# Lab notebook: a minibinder against an immunity protein

The target is an Immunity protein 30 domain-containing protein from Clostridiaceae.

Target sequence: MDYSLNSIEQCLQIMDKMKLMCNEDDDIEIFDEALYKVRTEADMSAIERLCNILDDKTEGPCSAMEDILNTIFYISEKYKQLEQGIYIFLSNSYKMIKYAVDWYEMFHRMVLWTPNLYEYYISAIKRLDKQNLEILLHTLHNIKKEDIEKDNGKNFFEEKVDFIIKSIK

Starting binder: MEEYVEEIRDFLERVEKGEIEFNFAQANRFVEQAKENPELLEVLKEYPEESGDIFSEIAYYYVLYKLR

This is the structural model for those sequences.
Amino acid sequence: MDYSLNSIEQCLQIMDKMKLMCNEDDDIEIFDEALYKVRTEADMSAIERLCNILDDKTEGPCSAMEDILNTIFYISEKYKQLEQGIYIFLSNSYKMIKYAVDWYEMFHRMVLWTPNLYEYYISAIKRLDKQNLEILLHTLHNIKKEDIEKDNGKNFFEEKVDFIIKSIK
Amino acid sequence: MEEYVEEIRDFLERVEKGEIEFNFAQANRFVEQAKENPELLEVLKEYPEESGDIFSEIAYYYVLYKLR
């Protein structure tokens, strides 16, 4: 397999090819190197491409997919467009629930445990079309439900989800 | 043991200064280490919540969440 990490497009292509970490030529070190270059050099146009690389079927370390999500926030902050970056991600909700529902949910958990993101998240949600908004609300409901069931009364996300729902109304 | 704690403090100081990034690979390692060494959790709690960039901040909150 021939690959090159000389351009952002090449980095994104190799990440997409290797994302499952289940093929003979898949290499987590090469994946991470490509992601590092995307994080440091890409612009906001990479965000939608990163959404397409997330995949629930990956057999690699969770940190690879988690760092894709975190890279979306990094690029957005670098360009001082956190609301817009979150909006781009959320506008792809309808696609990600088909192949990356676990990582889609993780994105929301990352926001919920990071209070500095709340104002941007709320603003981005208010711009969403009906379809993506309904997917988001269902996901927040599931996060709240899972938190209650697993923690037996420890409601780490419940109050946070309730605050977001109240704020977007 | 003391060398590990001092090394972690140095790492967190560099993250705070923006010299290095706190990614999820490192965050997951800290979670596993803190399960075996409670002193590490206290060191992690010394790290400022509003450290320099959002990338490191999200990873930091993840560690605190996993260790609650």

Everything below is computed, not measured: models generated the interfaces, and the binding outcomes are predictions scored from them.

## Helix 2 and the loop before it

Round 1 makes a single replacement, F24M, in the starting design, which is the first incumbent (the best design so far). The variant is less likely to bind, by the model, and the incumbent stays. Phe24 sits on the binder's helix 2, against the target's Ser63, Glu66, Asp67, Asn70 and Met110, and its backbone hydrogen-bonds to Asp67. With Met24 the model no longer settles on a reliable placement. Methionine is greasy but has no ring, so this pocket probably favors a flat aromatic side chain.

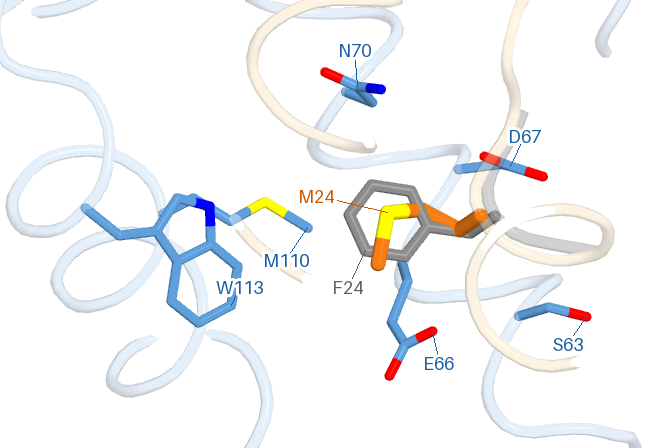
The F24M replacement, with the old side chain in gray, the new one in orange and target residues including Glu66, Asn70 and Met110 in blue. Throughout, dashed lines are the polar contacts of just the one model drawn; the text follows the consensus of the predictions, so the two can differ.

Round 2 combines E21F, in the loop before helix 2, with A59T on helix 4. The pair is a far better predicted binder and becomes the new incumbent, so both replacements are carried forward. Glu21 had formed a salt bridge with the target's Arg39. Phe21 gives that up and lies against Tyr36, Arg39, Thr40 and Tyr74 instead. Ala59 had only grazed the target's Asn70, while Thr59 hydrogen-bonds to it. Phe24 also gains Trp113, though its backbone bond to Asp67 is lost, as is the bond from the binder's Asn28 to Glu66. The broader aromatic contact at position 21 may matter most, but the two changes were never separated.

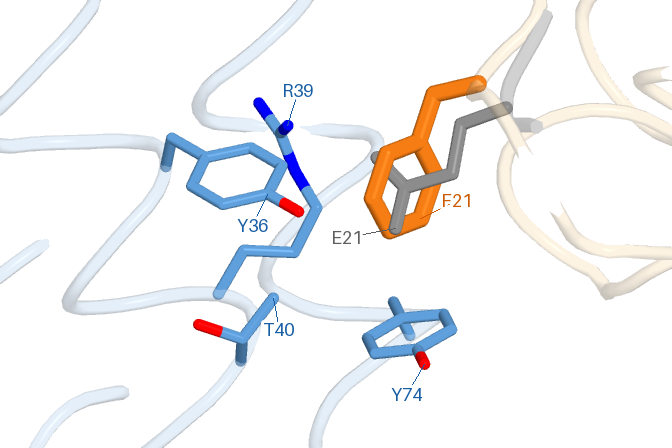
The E21F replacement beside the target's Tyr36, Arg39, Thr40 and Tyr74.

## Helix 4 and the target's hydrophobic groove

Round 3 tries I54A/Y61D, both on helix 4. The modelled interface deteriorates badly, and the incumbent stays. Ile54 rests on the target's Phe73, Tyr74, Glu77 and Leu117, with a backbone hydrogen bond to Glu77. Tyr61 covers Trp113, Thr114 and Pro115. Neither new residue is placed with confidence. Alanine is small and aspartate is charged, so both probably give up hydrophobic contact, though their shares of the loss cannot be told apart.

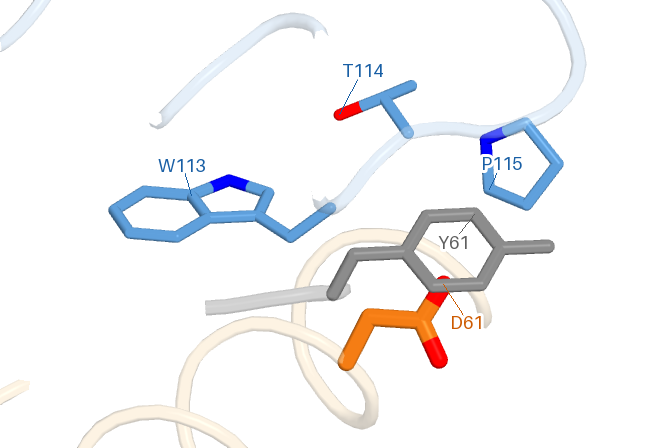
The Y61D replacement, with the variant laid onto the earlier design's pose, near the target's Trp113, Thr114 and Pro115.

Round 4 pairs F21V with Y65K. Predicted binding is far weaker, and nothing is carried forward. In the incumbent, Phe21 touches Tyr36, Arg39, Thr40 and Tyr74 of the target, and Tyr65, near the end of helix 4, lies against Trp113, Phe156 and Phe157. The model finds no dependable position for Val21 or Lys65. Valine is smaller and has no ring, and lysine brings a charge to an aromatic cluster. Either could be costly here.

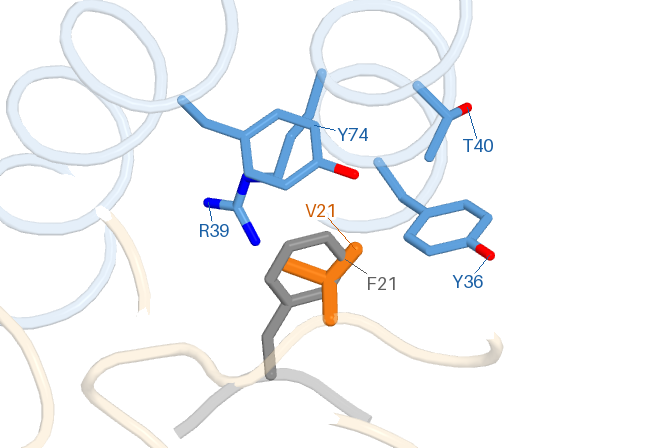
The F21V replacement near the target's Tyr36, Arg39, Thr40 and Tyr74.

Round 5 introduces I54E/F55W. This is a much poorer predicted binder, so the incumbent is kept. Ile54 has the contacts described in round 3. Its neighbor Phe55 touches the target's Arg39, Asp67, Asn70 and Tyr74 and makes a backbone hydrogen bond to Asn70. Both new side chains lack a trustworthy pose. Glu54 would put a negative charge in a greasy site that also holds the target's Glu77, a likely source of trouble. Whether the larger ring of Trp55 also hurts remains open.

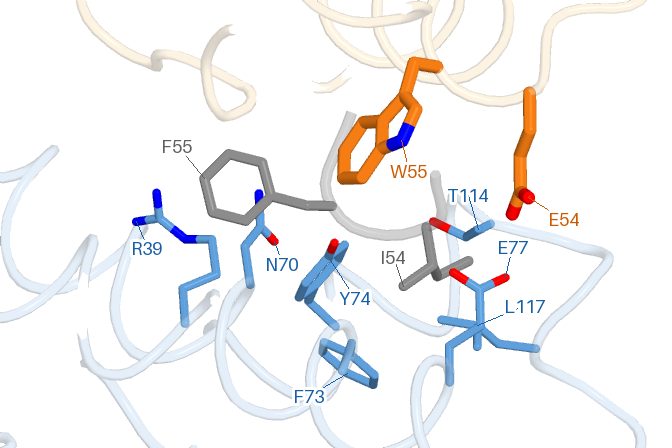
The I54E and F55W replacements, with the variant laid onto the earlier design's pose, near target residues including Asn70, Phe73, Tyr74, Glu77 and Leu117.

## Position 57 and its neighbors

Round 6 tests I54L/E57Y. The variant is far less likely to bind, by the model, and the incumbent stands. Leu54 keeps only Leu117 of the four target residues that Ile54 touches, and it loses the backbone bond to Glu77. Glu57 had lain against Thr114 and hydrogen-bonded to Asn116, whereas Tyr57 reaches Thr114 and Pro115. The whole pose also shifts, bringing Phe24 back to Asp67 but away from Trp113. The lost contacts around position 54 are a plausible cause, even though leucine is as greasy as isoleucine.

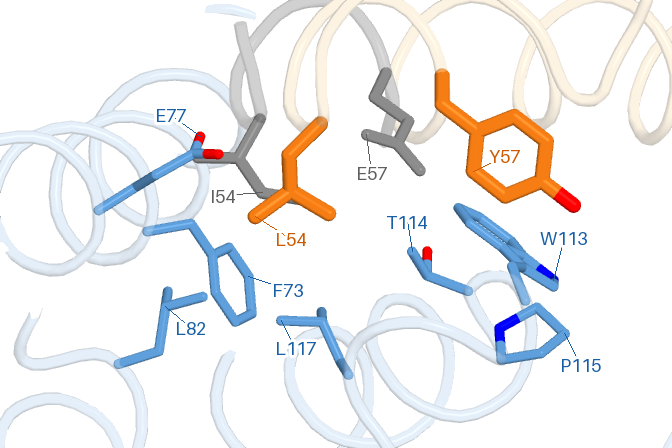
The I54L and E57Y replacements near target residues including Phe73, Glu77, Thr114, Pro115 and Leu117.

Round 7 brings in E57D/Y65F. Again predicted binding drops sharply, and the incumbent is retained. Asp57, one carbon shorter than glutamate, makes only slight contact with the target's Thr114 and Asn116. Phe65 still covers Trp113, Phe156 and Phe157, just as Tyr65 did. Phe24 regains its backbone bond to Asp67, while Ile58 moves off Trp113. These modest changes do not account for so large a fall.

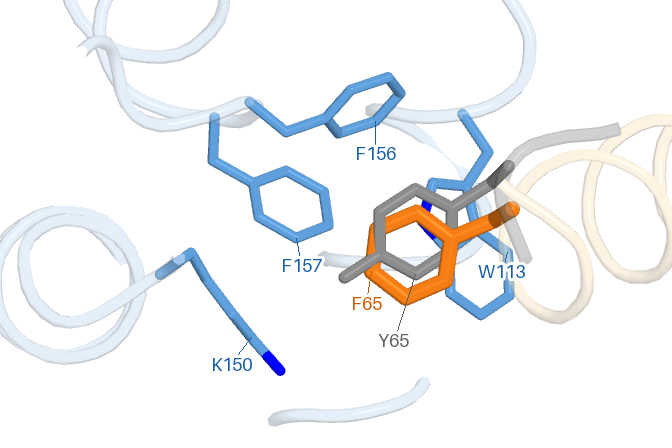
The Y65F replacement near target residues including Trp113, Phe156 and Phe157.

Round 8 pairs F21M with E57I. It is a poorer predicted binder, and neither change is kept. Met21 holds on to the target's Arg39 and Tyr74 but loses Tyr36 and Thr40. Ile57 has little contact with Thr114 or Asn116 and cannot replace glutamate's hydrogen bond. The narrower contact at position 21 may explain part of the loss, since methionine lacks phenylalanine's ring.

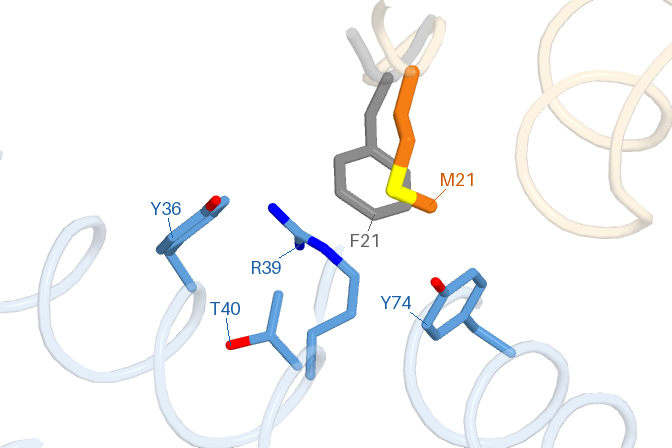
The F21M replacement near the target's Tyr36, Arg39, Thr40 and Tyr74.

Round 9 makes the replacements F22L/E57M. The modelled interface improves, and both become part of the new incumbent. Position 22, in the loop before helix 2, has no steady contact with the target either before or after. Met57 lies against Asn116, giving up glutamate's contact with Thr114 and its hydrogen bond. Elsewhere, Phe24 regains its backbone bond to Asp67 and Phe55 reaches Thr71. Met57 may suit the site by removing a charge, but Leu22 could be helping from within the binder.

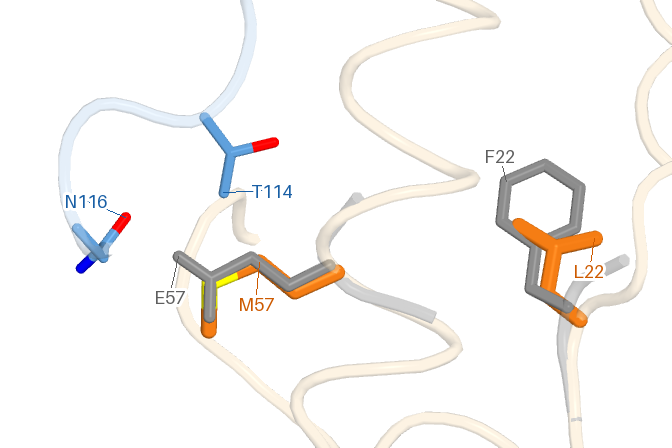
The F22L and E57M replacements near the target's Thr114 and Asn116.

## The center of helix 4

Round 10 tries A25I on helix 2 with I58M on helix 4. Predicted binding becomes much weaker, and the incumbent stays. Ala25 only brushes the target's Ser63. Ile58 is far more involved, lying among Asn70, Phe73, Met110, Thr114 and Leu117 with a backbone hydrogen bond to Trp113. Neither new side chain settles into a reliable pose. The crowded site at 58 may not accommodate the longer, more flexible methionine, but Ile25 could share the blame.

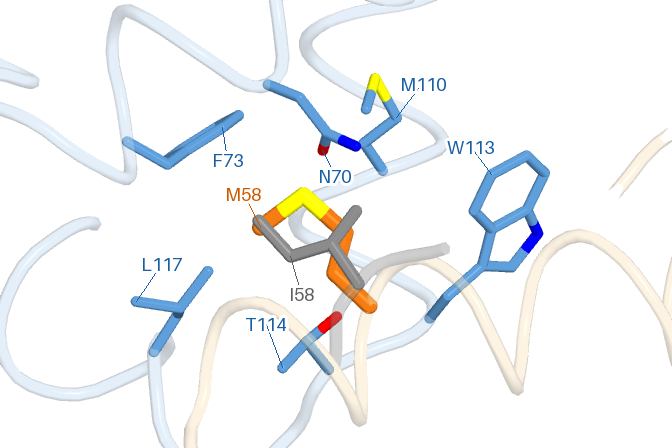
The I58M replacement near target residues including Asn70, Phe73, Met110, Trp113 and Leu117.

Round 11 combines I54F and Y62M. The result is a far poorer predicted binder, and the incumbent is unchanged. Ile54 still occupies its place by Phe73, Tyr74, Glu77 and Leu117, and Tyr62 lies on the target's Trp113. The model is unsure where both replacements go. Phe54 may be too bulky for its site, and Met62 takes an aromatic ring away from Trp113. The round cannot say which matters more.

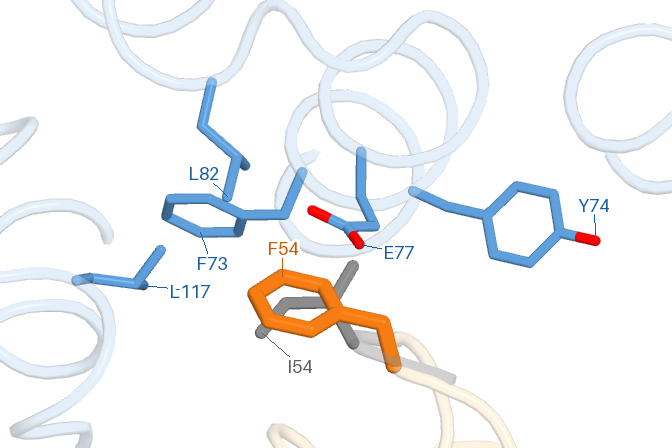
The I54F replacement near target residues including Phe73, Tyr74, Glu77 and Leu117.

## The polar edge of helix 2

Round 12 makes one replacement, N28H. The variant is more likely to bind, by the model, and His28 joins the new incumbent. Asn28 had little more than grazing contact with the target's Glu66, whereas His28 hydrogen-bonds to it. Histidine is larger and can carry a positive charge, so it is a sensible partner for an acidic residue.

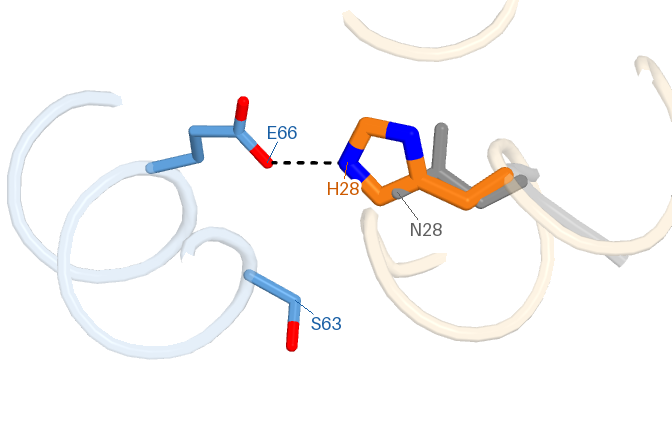
The N28H replacement near the target's Ser63 and Glu66.

## The aromatic end of helix 4

Round 13 tests Y62F/Y65W. Predicted binding is essentially unchanged, so the incumbent stays. Phe62 remains on the target's Trp113, and Trp65 keeps Trp113, Phe156 and Phe157. One aromatic side chain has replaced another at each position, which probably explains the even result.

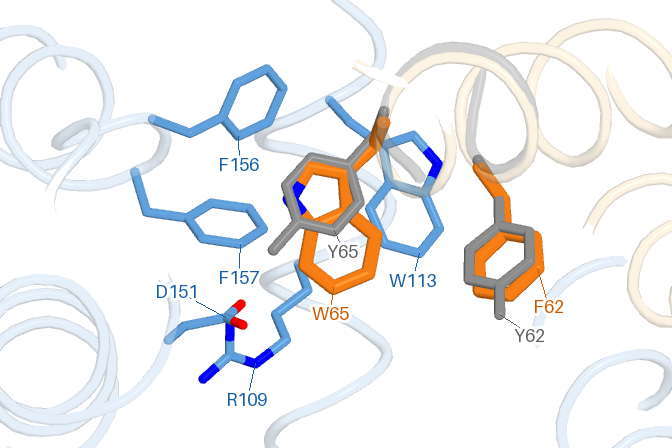
The Y62F and Y65W replacements near target residues including Trp113, Phe156 and Phe157.

Round 14 makes Y65W alone. It comes out level with the incumbent, which is kept. Trp65 touches the same three target residues as Tyr65. The binder's Arg68 now lies near the target's Lys154, a pairing of like charges, but any cost is too small to show.

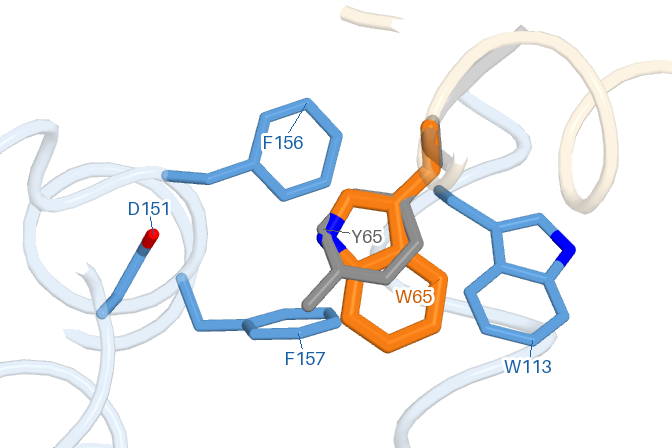
The Y65W replacement near the target's Trp113, Asp151, Phe156 and Phe157.

Round 15 makes Y62F alone. The model again sees no real difference, and the incumbent remains. Phe62 still lies on Trp113, so the hydroxyl of Tyr62 appears to add little.

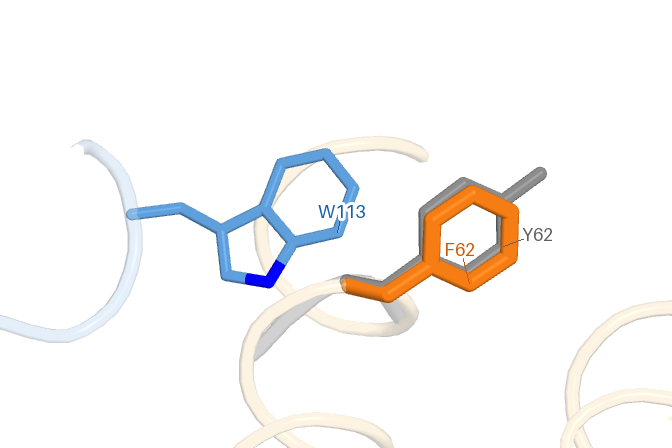
The Y62F replacement near the target's Trp113.

## The rim around helix 2

Round 16 pairs N23E, in the loop, with A25K at the start of helix 2. It is neither a better nor a poorer predicted binder, and the incumbent stays. Asn23 had barely met the target's Asp67. Glu23 forms a salt bridge with Arg39 but also sits close to the like-charged Asp67, and the two effects may cancel. Lys25, like Ala25, makes only faint contact.

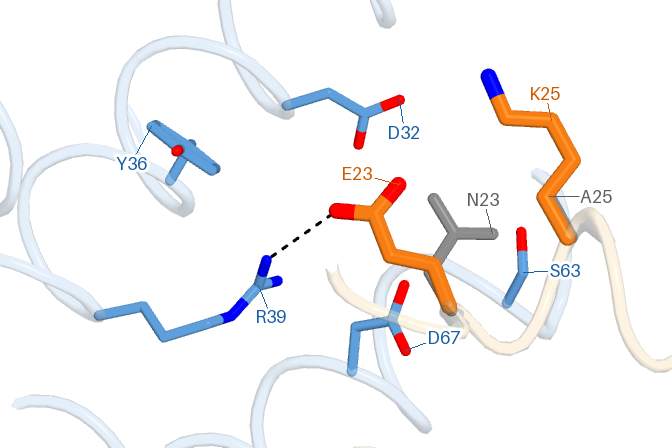
The N23E and A25K replacements near target residues including Arg39, Ser63 and Asp67.

## The finished interface

The overall best is the design from round 12, carrying E21F/F22L/N28H/E57M/A59T. It is far more likely to bind than the starting design, by the model.

Final binder: MEEYVEEIRDFLERVEKGEIFLNFAQAHRFVEQAKENPELLEVLKEYPEESGDIFSMITYYYVLYKLR

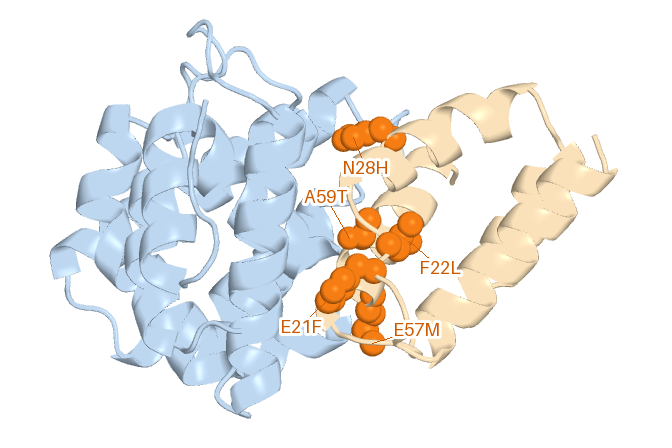
The whole final complex, with the target in pale blue, the binder in pale orange and the side chains that differ from the start as orange spheres.

## What this target wants from a binder

The predictions favor a greasy, largely aromatic face on helix 4, supported by helix 2 and the loop before it.

Phenylalanine is favored at 24, where methionine alone did worse. It is also favored at 21, where valine and methionine both fell short, though each came with a second change. Isoleucine is the best choice seen at 54: alanine, glutamate, leucine and phenylalanine all coincided with large losses, but never alone. Keeping Ile58, Phe55 and Tyr61 is also prudent, on the thinner evidence of one paired trial each.

Positions 62 and 65 want an aromatic ring against the target's Trp113. Phenylalanine serves as well as tyrosine at 62, and tryptophan does at 65. Phenylalanine at 65 appeared only in a losing pair, so it remains uncertain.

At the polar edge, His28 facing the target's Glu66 has the clearest support, because it was tested alone. Thr59 and Met57 belong to winning pairs, so their own contributions are unproven. Positions 23 and 25 accepted charged residues together without gain.

The main things to avoid are charged or undersized side chains in the greasy contacts of helix 4, and the loss of the aromatic rings at 21 and 24.